Tuning a minibinder against an AraC family regulator

The target was an AraC family transcriptional regulator from an unclassified Chitinophaga, possibly just one domain of it: MQHFLPYYTILPPFARKMADRVATSLTSFPIRLSAPGLHYIDRLLNCTYTGSLRSMYIDARIMDTMTEVLSIAEGSAKREIQLTDEETSRILQIRKLLGENLHKHYRIKDLSRMVYINEYKLKRGFQQVVGASIFDYQLNRRMQEAQMHLSNTEMSLEEIAEATGYQYLSSFISAFRHHFGLTPSVFRKQWRR

The starting design was a 63-residue minibinder: SFNPGNILTIIIEGKIVKINLEELFKKVEEKAKKKEPLTDKELKEVLLVLLAILNEAEKRLKQ

Computed backbone of the complex, before any changes:
Amino acid sequence: MQHFLPYYTILPPFARKMADRVATSLTSFPIRLSAPGLHYIDRLLNCTYTGSLRSMYIDARIMDTMTEVLSIAEGSAKREIQLTDEETSRILQIRKLLGENLHKHYRIKDLSRMVYINEYKLKRGFQQVVGASIFDYQLNRRMQEAQMHLSNTEMSLEEIAEATGYQYLSSFISAFRHHFGLTPSVFRKQWRR
Amino acid sequence: SFNPGNILTIIIEGKIVKINLEELFKKVEEKAKKKEPLTDKELKEVLLVLLAILNEAEKRLKQ
């Protein structure tokens, strides 16, 4: 007898809604997962339960994970600050400025002055509106640009480092490995398979 | 954005895993209508997608 729990029917819309709320860039760049996450999945799929009991067990674990994601999303909503429509628009202007000028370094003080939002509110508002800190947004965008060059061009690592705002190749390689868990050379090789 | 279409790219243990989200979601929806369970491969992909979402949600809270 086949068992089907109703949570399978809600999973696709749940995943899309959560991607929109918590990670608008879920498909924008590679996401690094840890080895413990993979071990957890393998243990689930290789559990000793069989038949309908196995199906119930796995479905319950899927529900546990979905619940954890919802809990985090609700916690984030409770920490929201109040932003006017004008303030939100100005924060989006900062996002655009940062994304278009990856090689430039901006102090929070200068950005705050530019948009007439105090530093605390700008940091919190940017995190709330953009989904990342100003520093991490720049880092993510630089790494995304680097990934783009590695995947789609024959640019040398030195050229990519310069294009993405790194003065030294070693700094670029370190940042890339820290962000993706792979060196740029290994990433390029595996991406093109 | 760089990642074309609905491809979720995951880096785990030094390997690149790609999951077509639209294809996966369509298959899950089809099996839900037929009241069929997911295969182990489909379950693994679902779990990887959920962990990726969880990872990104946790990053937003810490950052």

In the starting model, the binder's first strand paired with the target strand running from Ile31 to Leu33. Its second helix lay across a largely hydrophobic surface that included target Leu26, Ile41, Leu44, Val69 and Ile72. Every structure and binding outcome here was computed, and none came from an experiment. Each round altered the best design so far, called the template.

Round 1 tried p.Ser1His/p.Thr9Trp/p.Phe25Ile. Binder Ser1 grazed target Ser28, Thr9 lay against target Pro30 within the strand pairing, and Phe25 touched target Pro12 and Ala15. The result was a poorer predicted binder. It could not be placed reliably on the target, so no contacts explained the decline.

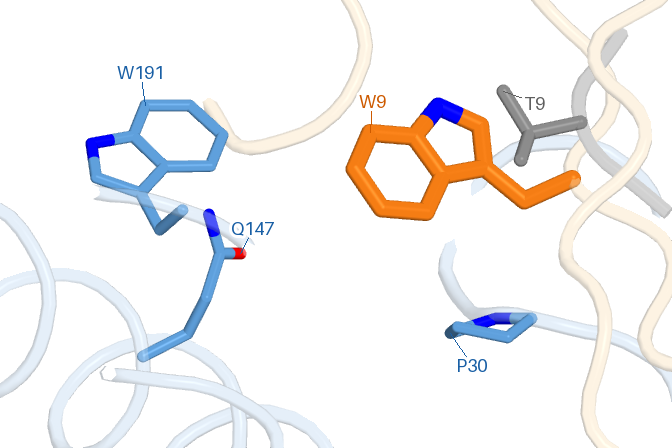
The p.Thr9Trp change, with the old side chain gray, the new one orange, and target Pro30, Gln147 and Trp191 blue. In every panel, a dashed line is a polar contact in that particular model; the text follows the consensus of the predictions, so the two can differ.

Round 2 made p.Ile12Phe/p.Asp40Glu. Binder Ile12 sat against target Leu33, Ser34 and Leu38, while Asp40 formed a salt bridge with target Arg54. This was a poorer predicted binder, with no dependable docked structure. Both changes added size, which either site may have tolerated badly.

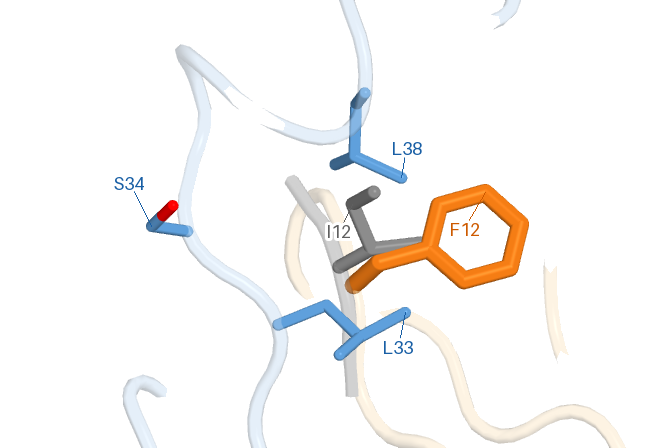
The p.Ile12Phe change beside target Leu33, Ser34 and Leu38.

Round 3 combined p.Glu22Arg/p.Lys35Leu/p.Ile53Phe. Binder Glu22 paired with target Arg16, Lys35 brushed target Phe4, and Ile53 nestled among target Ala15, Met18, Leu26 and Val69. A poorer predicted binder emerged, its placement uncertain. Charge repulsion at binder position 22 and crowding at 53 were both possible causes.

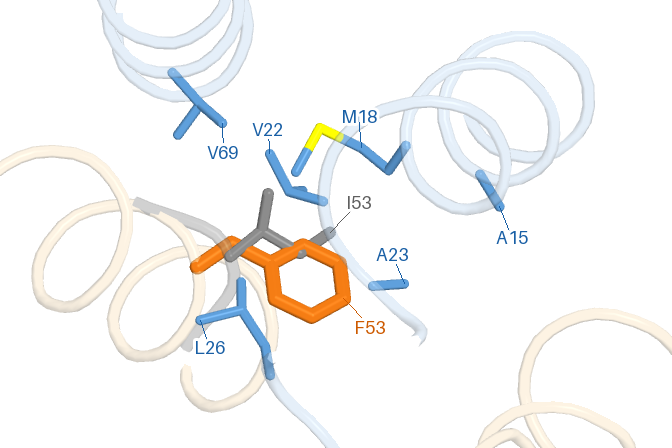
The p.Ile53Phe change among target Ala15, Met18, Leu26 and Val69.

Round 4 introduced p.Val28Tyr/p.Ile53Met/p.Leu61Ala. Binder Val28 touched target Pro12, Ile53 occupied the same hydrophobic pocket, and Leu61 met target Ile72 and Ser76. The design was a better predicted binder and became the template. Tyr28 added target Leu11, Met53 exchanged target Ala15 for Ala19, and the Ala61 backbone hydrogen-bonded to target Arg79. Flexible methionine may have suited the pocket, though its contribution was not isolated.

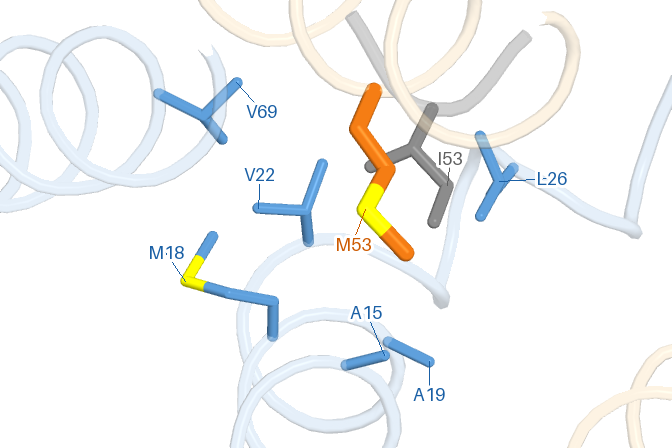
The p.Ile53Met change among target Met18, Ala19, Leu26 and Val69.

Round 5 tested p.Leu48Lys/p.Leu51Ala. Both binder leucines rested on target Ile41, and Leu51 also met target Gly37. This gave a poorer predicted binder. Lys48 hardly reached target Ile41, and Ala51 touched target Leu33 instead, suggesting that uncovering Ile41 was costly.

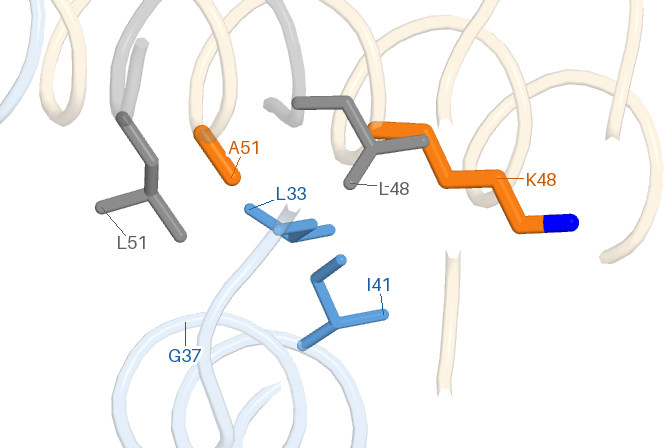
The p.Leu48Lys/p.Leu51Ala changes near target Leu33, Gly37 and Ile41.

Round 6 brought p.Gly5Asp/p.Glu36Gln/p.Leu47Phe/p.Leu51Tyr. The binder's Gly5 backbone bonded to target Thr27, and its Glu36 had no lasting partner. Leu47 touched target Ile41, Leu44 and Leu45, and Leu51 touched target Gly37 and Ile41. This better predicted binder became the template.

Binder Phe47 now reached target Ile58, Arg61 and Ile62, while Tyr51 added target Tyr40 and Thr65. Asp5 gained a hydrogen bond to target Tyr137 and a salt bridge to target Arg141. Fuller packing by the rings, the new polar links, or both could have accounted for the gain.

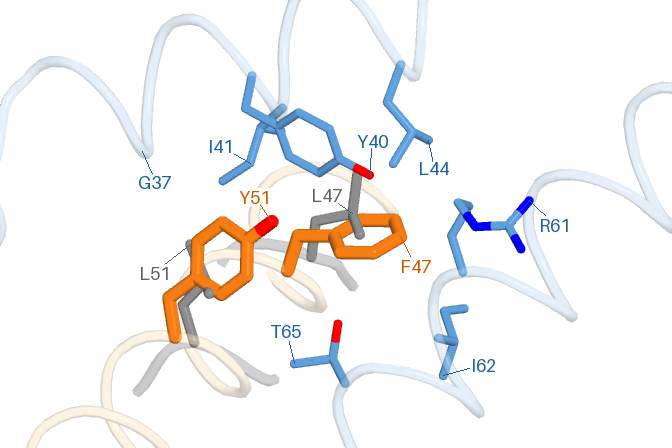
The p.Leu47Phe/p.Leu51Tyr changes against target Tyr40, Ile41, Leu44, Ile62 and Thr65.

Round 7 tried p.Lys18Arg/p.Ala61Glu. Binder Lys18 hydrogen-bonded to target Gln147, and the Ala61 backbone to target Arg79. The variant was a much poorer predicted binder. Arg18 lay against target Trp191 and Glu61 against target Ile72. Those hydrogen bonds were gone, though that alone did not clearly explain so large a drop.

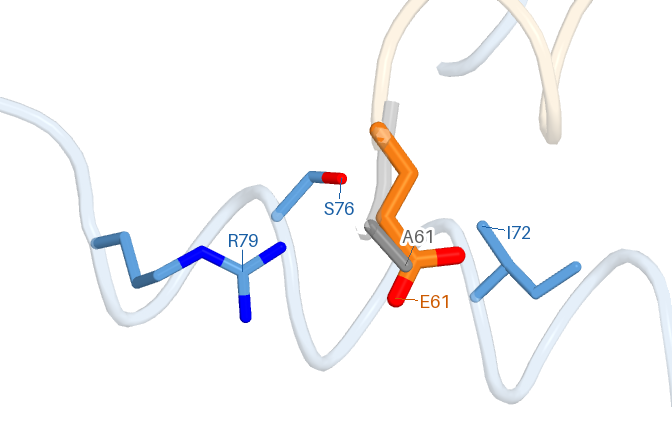
The p.Ala61Glu change near target Ile72, Ser76 and Arg79.

Round 8 made p.Asp5Tyr/p.Ile11Glu/p.Leu21Phe/p.Phe25Met. Binder Asp5 held its polar links, and Ile11 covered target Pro30 and Arg32 from the paired strand. Leu21 skimmed target Phe4 and Thr27, while Phe25 now rested on target His3 and Phe4. This was a far poorer predicted binder.

The binder shifted, with Phe21 and Met25 both meeting target Ala15. Tyr5 lost the polar links, and Glu11 gained a salt bridge to target Arg32 but left Pro30. The new charge pair apparently could not offset the wider disruption.

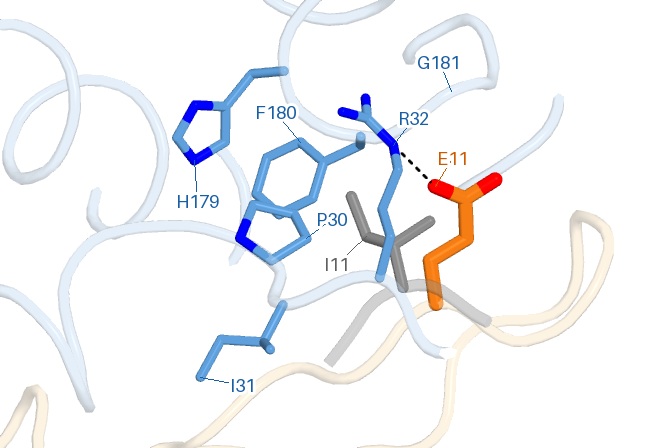
The p.Ile11Glu change beside target Pro30, Arg32 and Phe180.

Round 9 combined p.Pro4Lys/p.Thr9Asp/p.Ile11Met. Binder Pro4 leaned on target Arg141, while Thr9 and Ile11 paired with the target strand. The outcome was a much poorer predicted binder. The pairing survived, but the binder moved, Lys4 found no stable partner, and Asp5 lost hydrogen bonds. A positive charge near target Arg141 may have unsettled the loop.

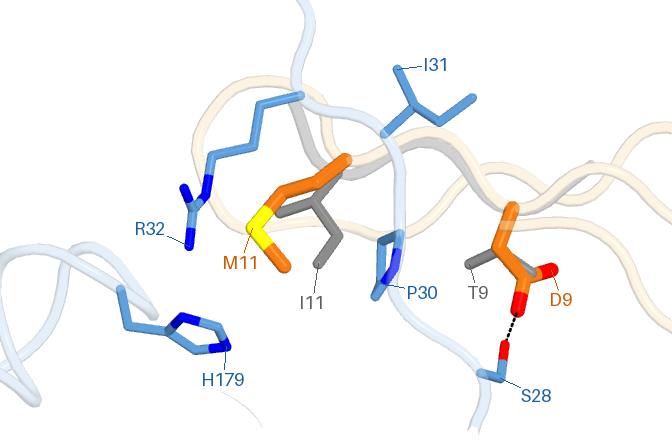
The p.Thr9Asp/p.Ile11Met changes near target Pro30, Ile31 and Arg32, with the old binder overlaid on the new pose.

Round 10 tested p.Ile11Thr/p.Glu13Lys/p.Phe25Leu/p.Leu43Ile. Binder Ile11 and Phe25 sat as before, Glu13 touched target Ala35, and Leu43 touched target Leu45 and Ile58. It proved a far poorer predicted binder. In the shifted complex, Ile43 kept its partners and Leu25 moved to target Ala15 and Arg16. Lys13 lost steady contact, and Thr11 lost its packing and its backbone bond to target Leu33, suggesting a frayed strand pairing.

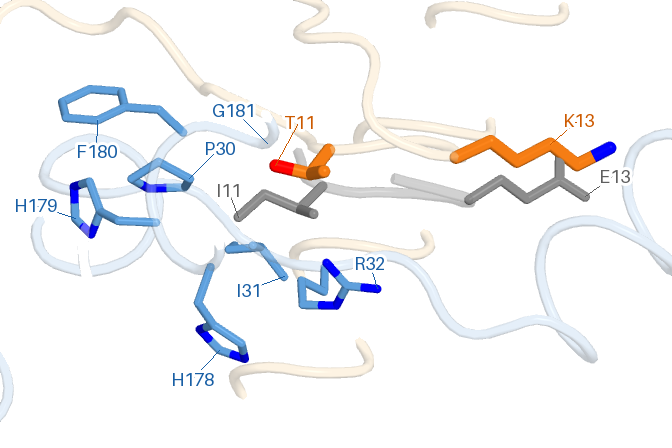
The p.Ile11Thr/p.Glu13Lys changes near target Pro30, Arg32 and Phe180.

Round 11 introduced p.Ile7Leu/p.Met53Tyr. Binder Ile7 grazed target Thr27, and Met53 now lay among target Phe4, Leu5, Val22, Leu26 and Val69. This produced a much poorer predicted binder. Leu7 remained peripheral, while Tyr53 traded target Phe4, Leu5 and Val22 for Met18 and Ala23. Together with round 3, this hinted that rigid rings fitted the pocket badly.

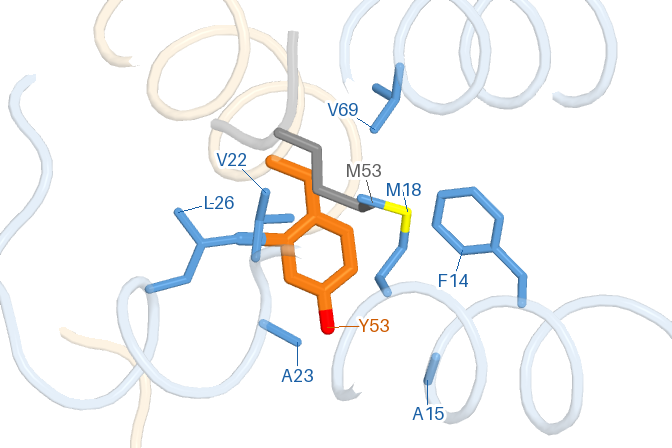
The p.Met53Tyr change among target Met18, Ala23, Leu26 and Val69.

Round 12 tried p.Ile11Val/p.Tyr51Phe. Binder Ile11 covered target Pro30 and Arg32, and Tyr51 met target Gly37, Tyr40, Ile41 and Thr65. The pair made a poorer predicted binder. Val11 swapped target Pro30 for Phe180, and Phe51 swapped target Gly37 for Leu33. Either the missing carbon or the missing hydroxyl could have mattered.

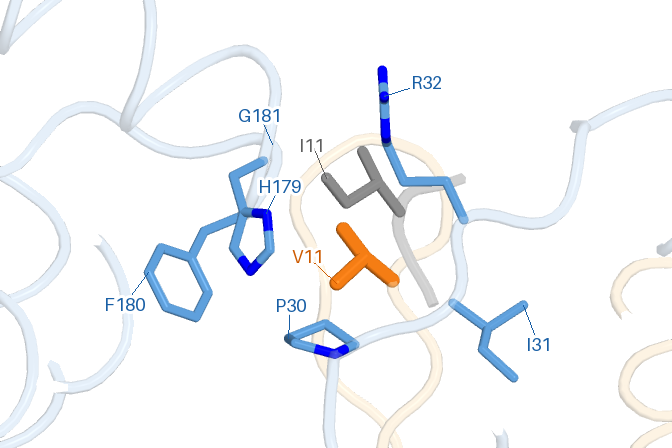
The p.Ile11Val change beside target Pro30, Arg32 and Phe180.

Round 13 made p.Ile10Leu/p.Ile11Thr. Binder Ile10 rested on target Leu33, and Ile11 on target Pro30 and Arg32. The design was a poorer predicted binder. Leu10 added target Ile31 and Thr11 hydrogen-bonded to the backbone of target Phe180, but the binder shifted and the old packing at its position 11 disappeared. Threonine favors strands, as isoleucine does, but perhaps offered too little hydrophobic surface.

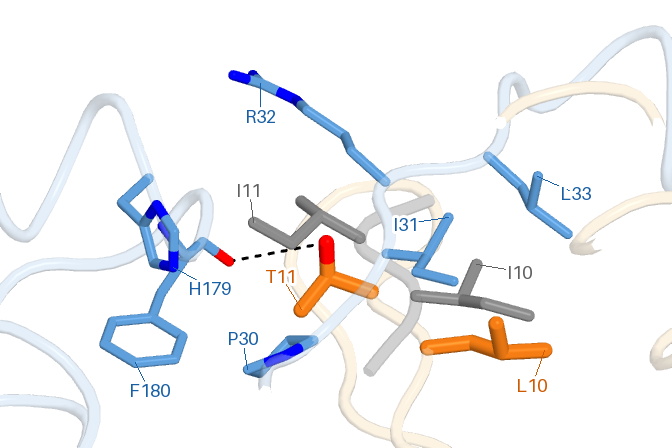
The p.Ile10Leu/p.Ile11Thr changes near target Ile31, Arg32, Leu33 and Phe180.

Round 14 tested p.Lys18Leu/p.Phe25Gly. Binder Lys18 hydrogen-bonded to target Gln147, and Phe25 pressed on target His3 and Phe4. The result was a better predicted binder and became the template.

Both new residues made only glancing contact. Elsewhere, binder Glu29 hydrogen-bonded to target Gln2, the Pro4 backbone bonded to target Gln144, and Thr9 reached target Phe180. Removing the ring may have let the target's N-terminal segment settle closer, although Leu18 could also have contributed.

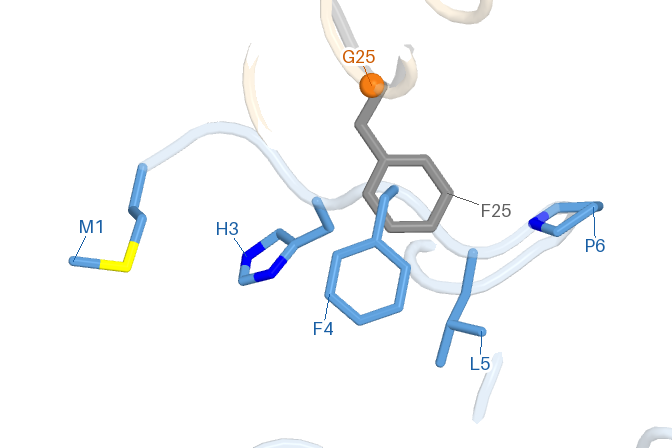
The p.Phe25Gly change beside target His3, Phe4, Leu5 and Pro6.

Round 15 brought p.Lys26Glu/p.Glu58Val. Binder Lys26 touched target Gln2, while Glu58 lay on target Ile72, close to the like charge of target Glu68. This was a far poorer predicted binder, with no reliable placement to interpret. Valine's weak preference for helices was one possible cause, and the charge reversal at binder position 26 another.

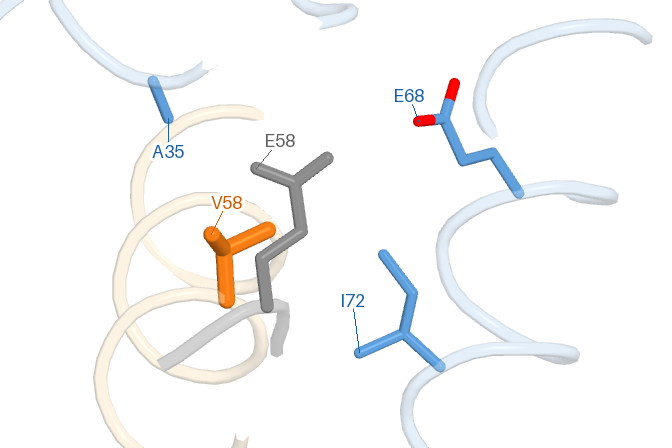
The p.Glu58Val change near target Ala35, Glu68 and Ile72.

Round 16 combined p.Asn6Val/p.Asn55Tyr/p.Ala57Ile/p.Ala61Pro. Binder Asn6 brushed target Thr27, Asn55 met target Ile31 and Leu33, Ala57 faced target Ile72, and Ala61 bonded to target Arg79. A much poorer predicted binder resulted.

Val6 touched target Met1, Tyr55 kept only target Ile31, and Ile57 added target Val22, Val69 and Ala73. Pro61 lost the bond to target Arg79. Bulk at binder position 57 may have wedged the helices apart, and proline may have distorted the helix end.

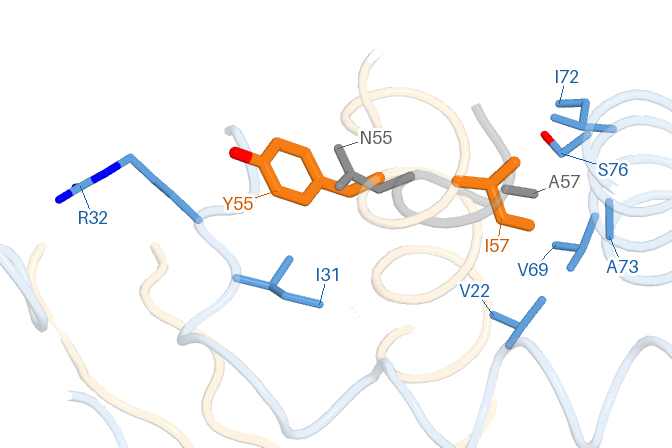
The p.Asn55Tyr/p.Ala57Ile changes among target Val22, Ile31, Val69 and Ile72.

Round 17 introduced p.Glu22Gln/p.Tyr51Gln/p.Ala57Tyr/p.Glu58Met. Binder Glu22 skimmed target Gln2, Tyr51 covered target Tyr40, Ile41 and Thr65, and Ala57 and Glu58 flanked target Ile72. The variant was a far poorer predicted binder.

Gln22 and Met58 made little or no contact, and Gln51 touched only target Leu33. Tyr57 spread onto target Met18, Val22, Val69 and Ala73. As in round 16, those extra contacts may have reflected crowding, here compounded by the loss of the ring at binder position 51.

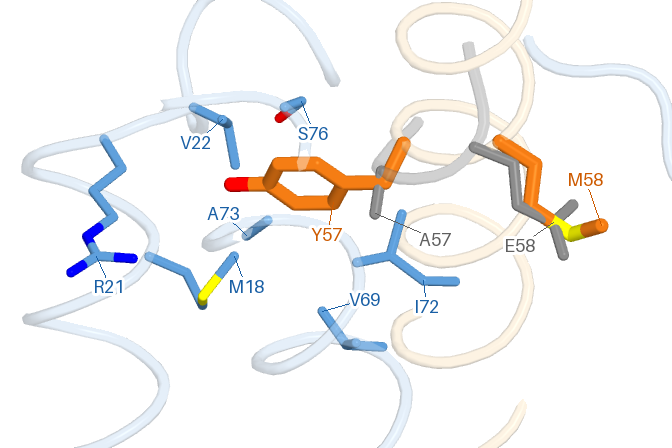
The p.Ala57Tyr/p.Glu58Met changes among target Met18, Val22, Val69 and Ile72.

Round 18 tried p.Pro4His/p.Ile7Gln/p.Tyr51Val. Binder Pro4 engaged target Arg141 and Gln144, Ile7 grazed target Thr27 and Gln144, and Tyr51 sat as before. This gave a poorer predicted binder. His4 added target Met148 and a hydrogen bond to target Glu145, while Gln7 stayed peripheral. Val51 missed target Tyr40 and Thr65, a loss that may have outweighed the loop's new contacts.

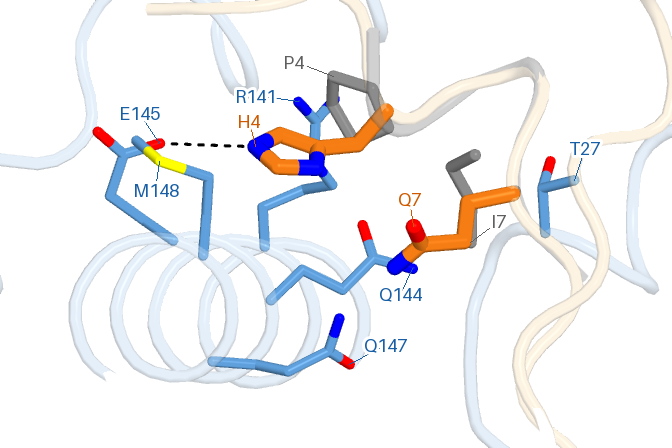
The p.Pro4His/p.Ile7Gln changes near target Thr27, Arg141, Gln144, Glu145 and Met148.

The best design came from round 14 and was a far better predicted binder than the start. It carried p.Gly5Asp/p.Lys18Leu/p.Phe25Gly/p.Val28Tyr/p.Glu36Gln/p.Leu47Phe/p.Leu51Tyr/p.Ile53Met/p.Leu61Ala, and its interface was modelled with confidence.

Its sequence was: SFNPDNILTIIIEGKIVLINLEELGKKYEEKAKKKQPLTDKELKEVFLVLYAMLNEAEKRAKQ

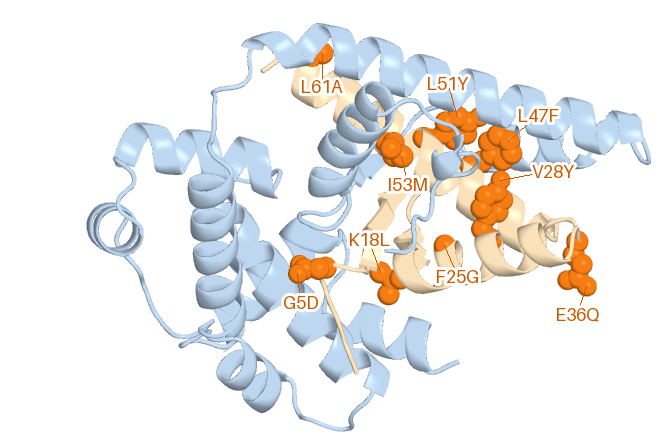
The whole final complex, with the target pale blue, the binder pale orange, and side chains that differ from the start as orange spheres.

For this target, the predictions favored a paired strand beside a closely fitted hydrophobic helix. On the strand, binder Thr9 and Ile11 supplied backbone bonds to target Ile31 and Leu33, and every design that replaced either fared worse. Binder Leu8, Ile10 and Ile12 added aliphatic packing, while Ile16 covered the target patch around Phe180 and Trp191.

On the helix, the favored pattern was phenylalanine at 47, leucine at 48 and tyrosine at 51 around target Ile41, flexible methionine at 53 between target Leu26 and Val69, and small alanines at 57 and 61. Binder Asp40 and Lys44 added salt bridges to target Arg54 and Asp42. The best model also had Pro4 and Asp5 in the binder's opening loop, and glycine at 25 beside the target's N-terminus.

Because changes always came in groups, each single-position preference remained an inference. With that caution, the predictions favored avoiding rings at binder position 53, bulk at 57, smaller side chains at 51, and changes that loosened the strand pairing or shifted the binder, even when they brought new contacts.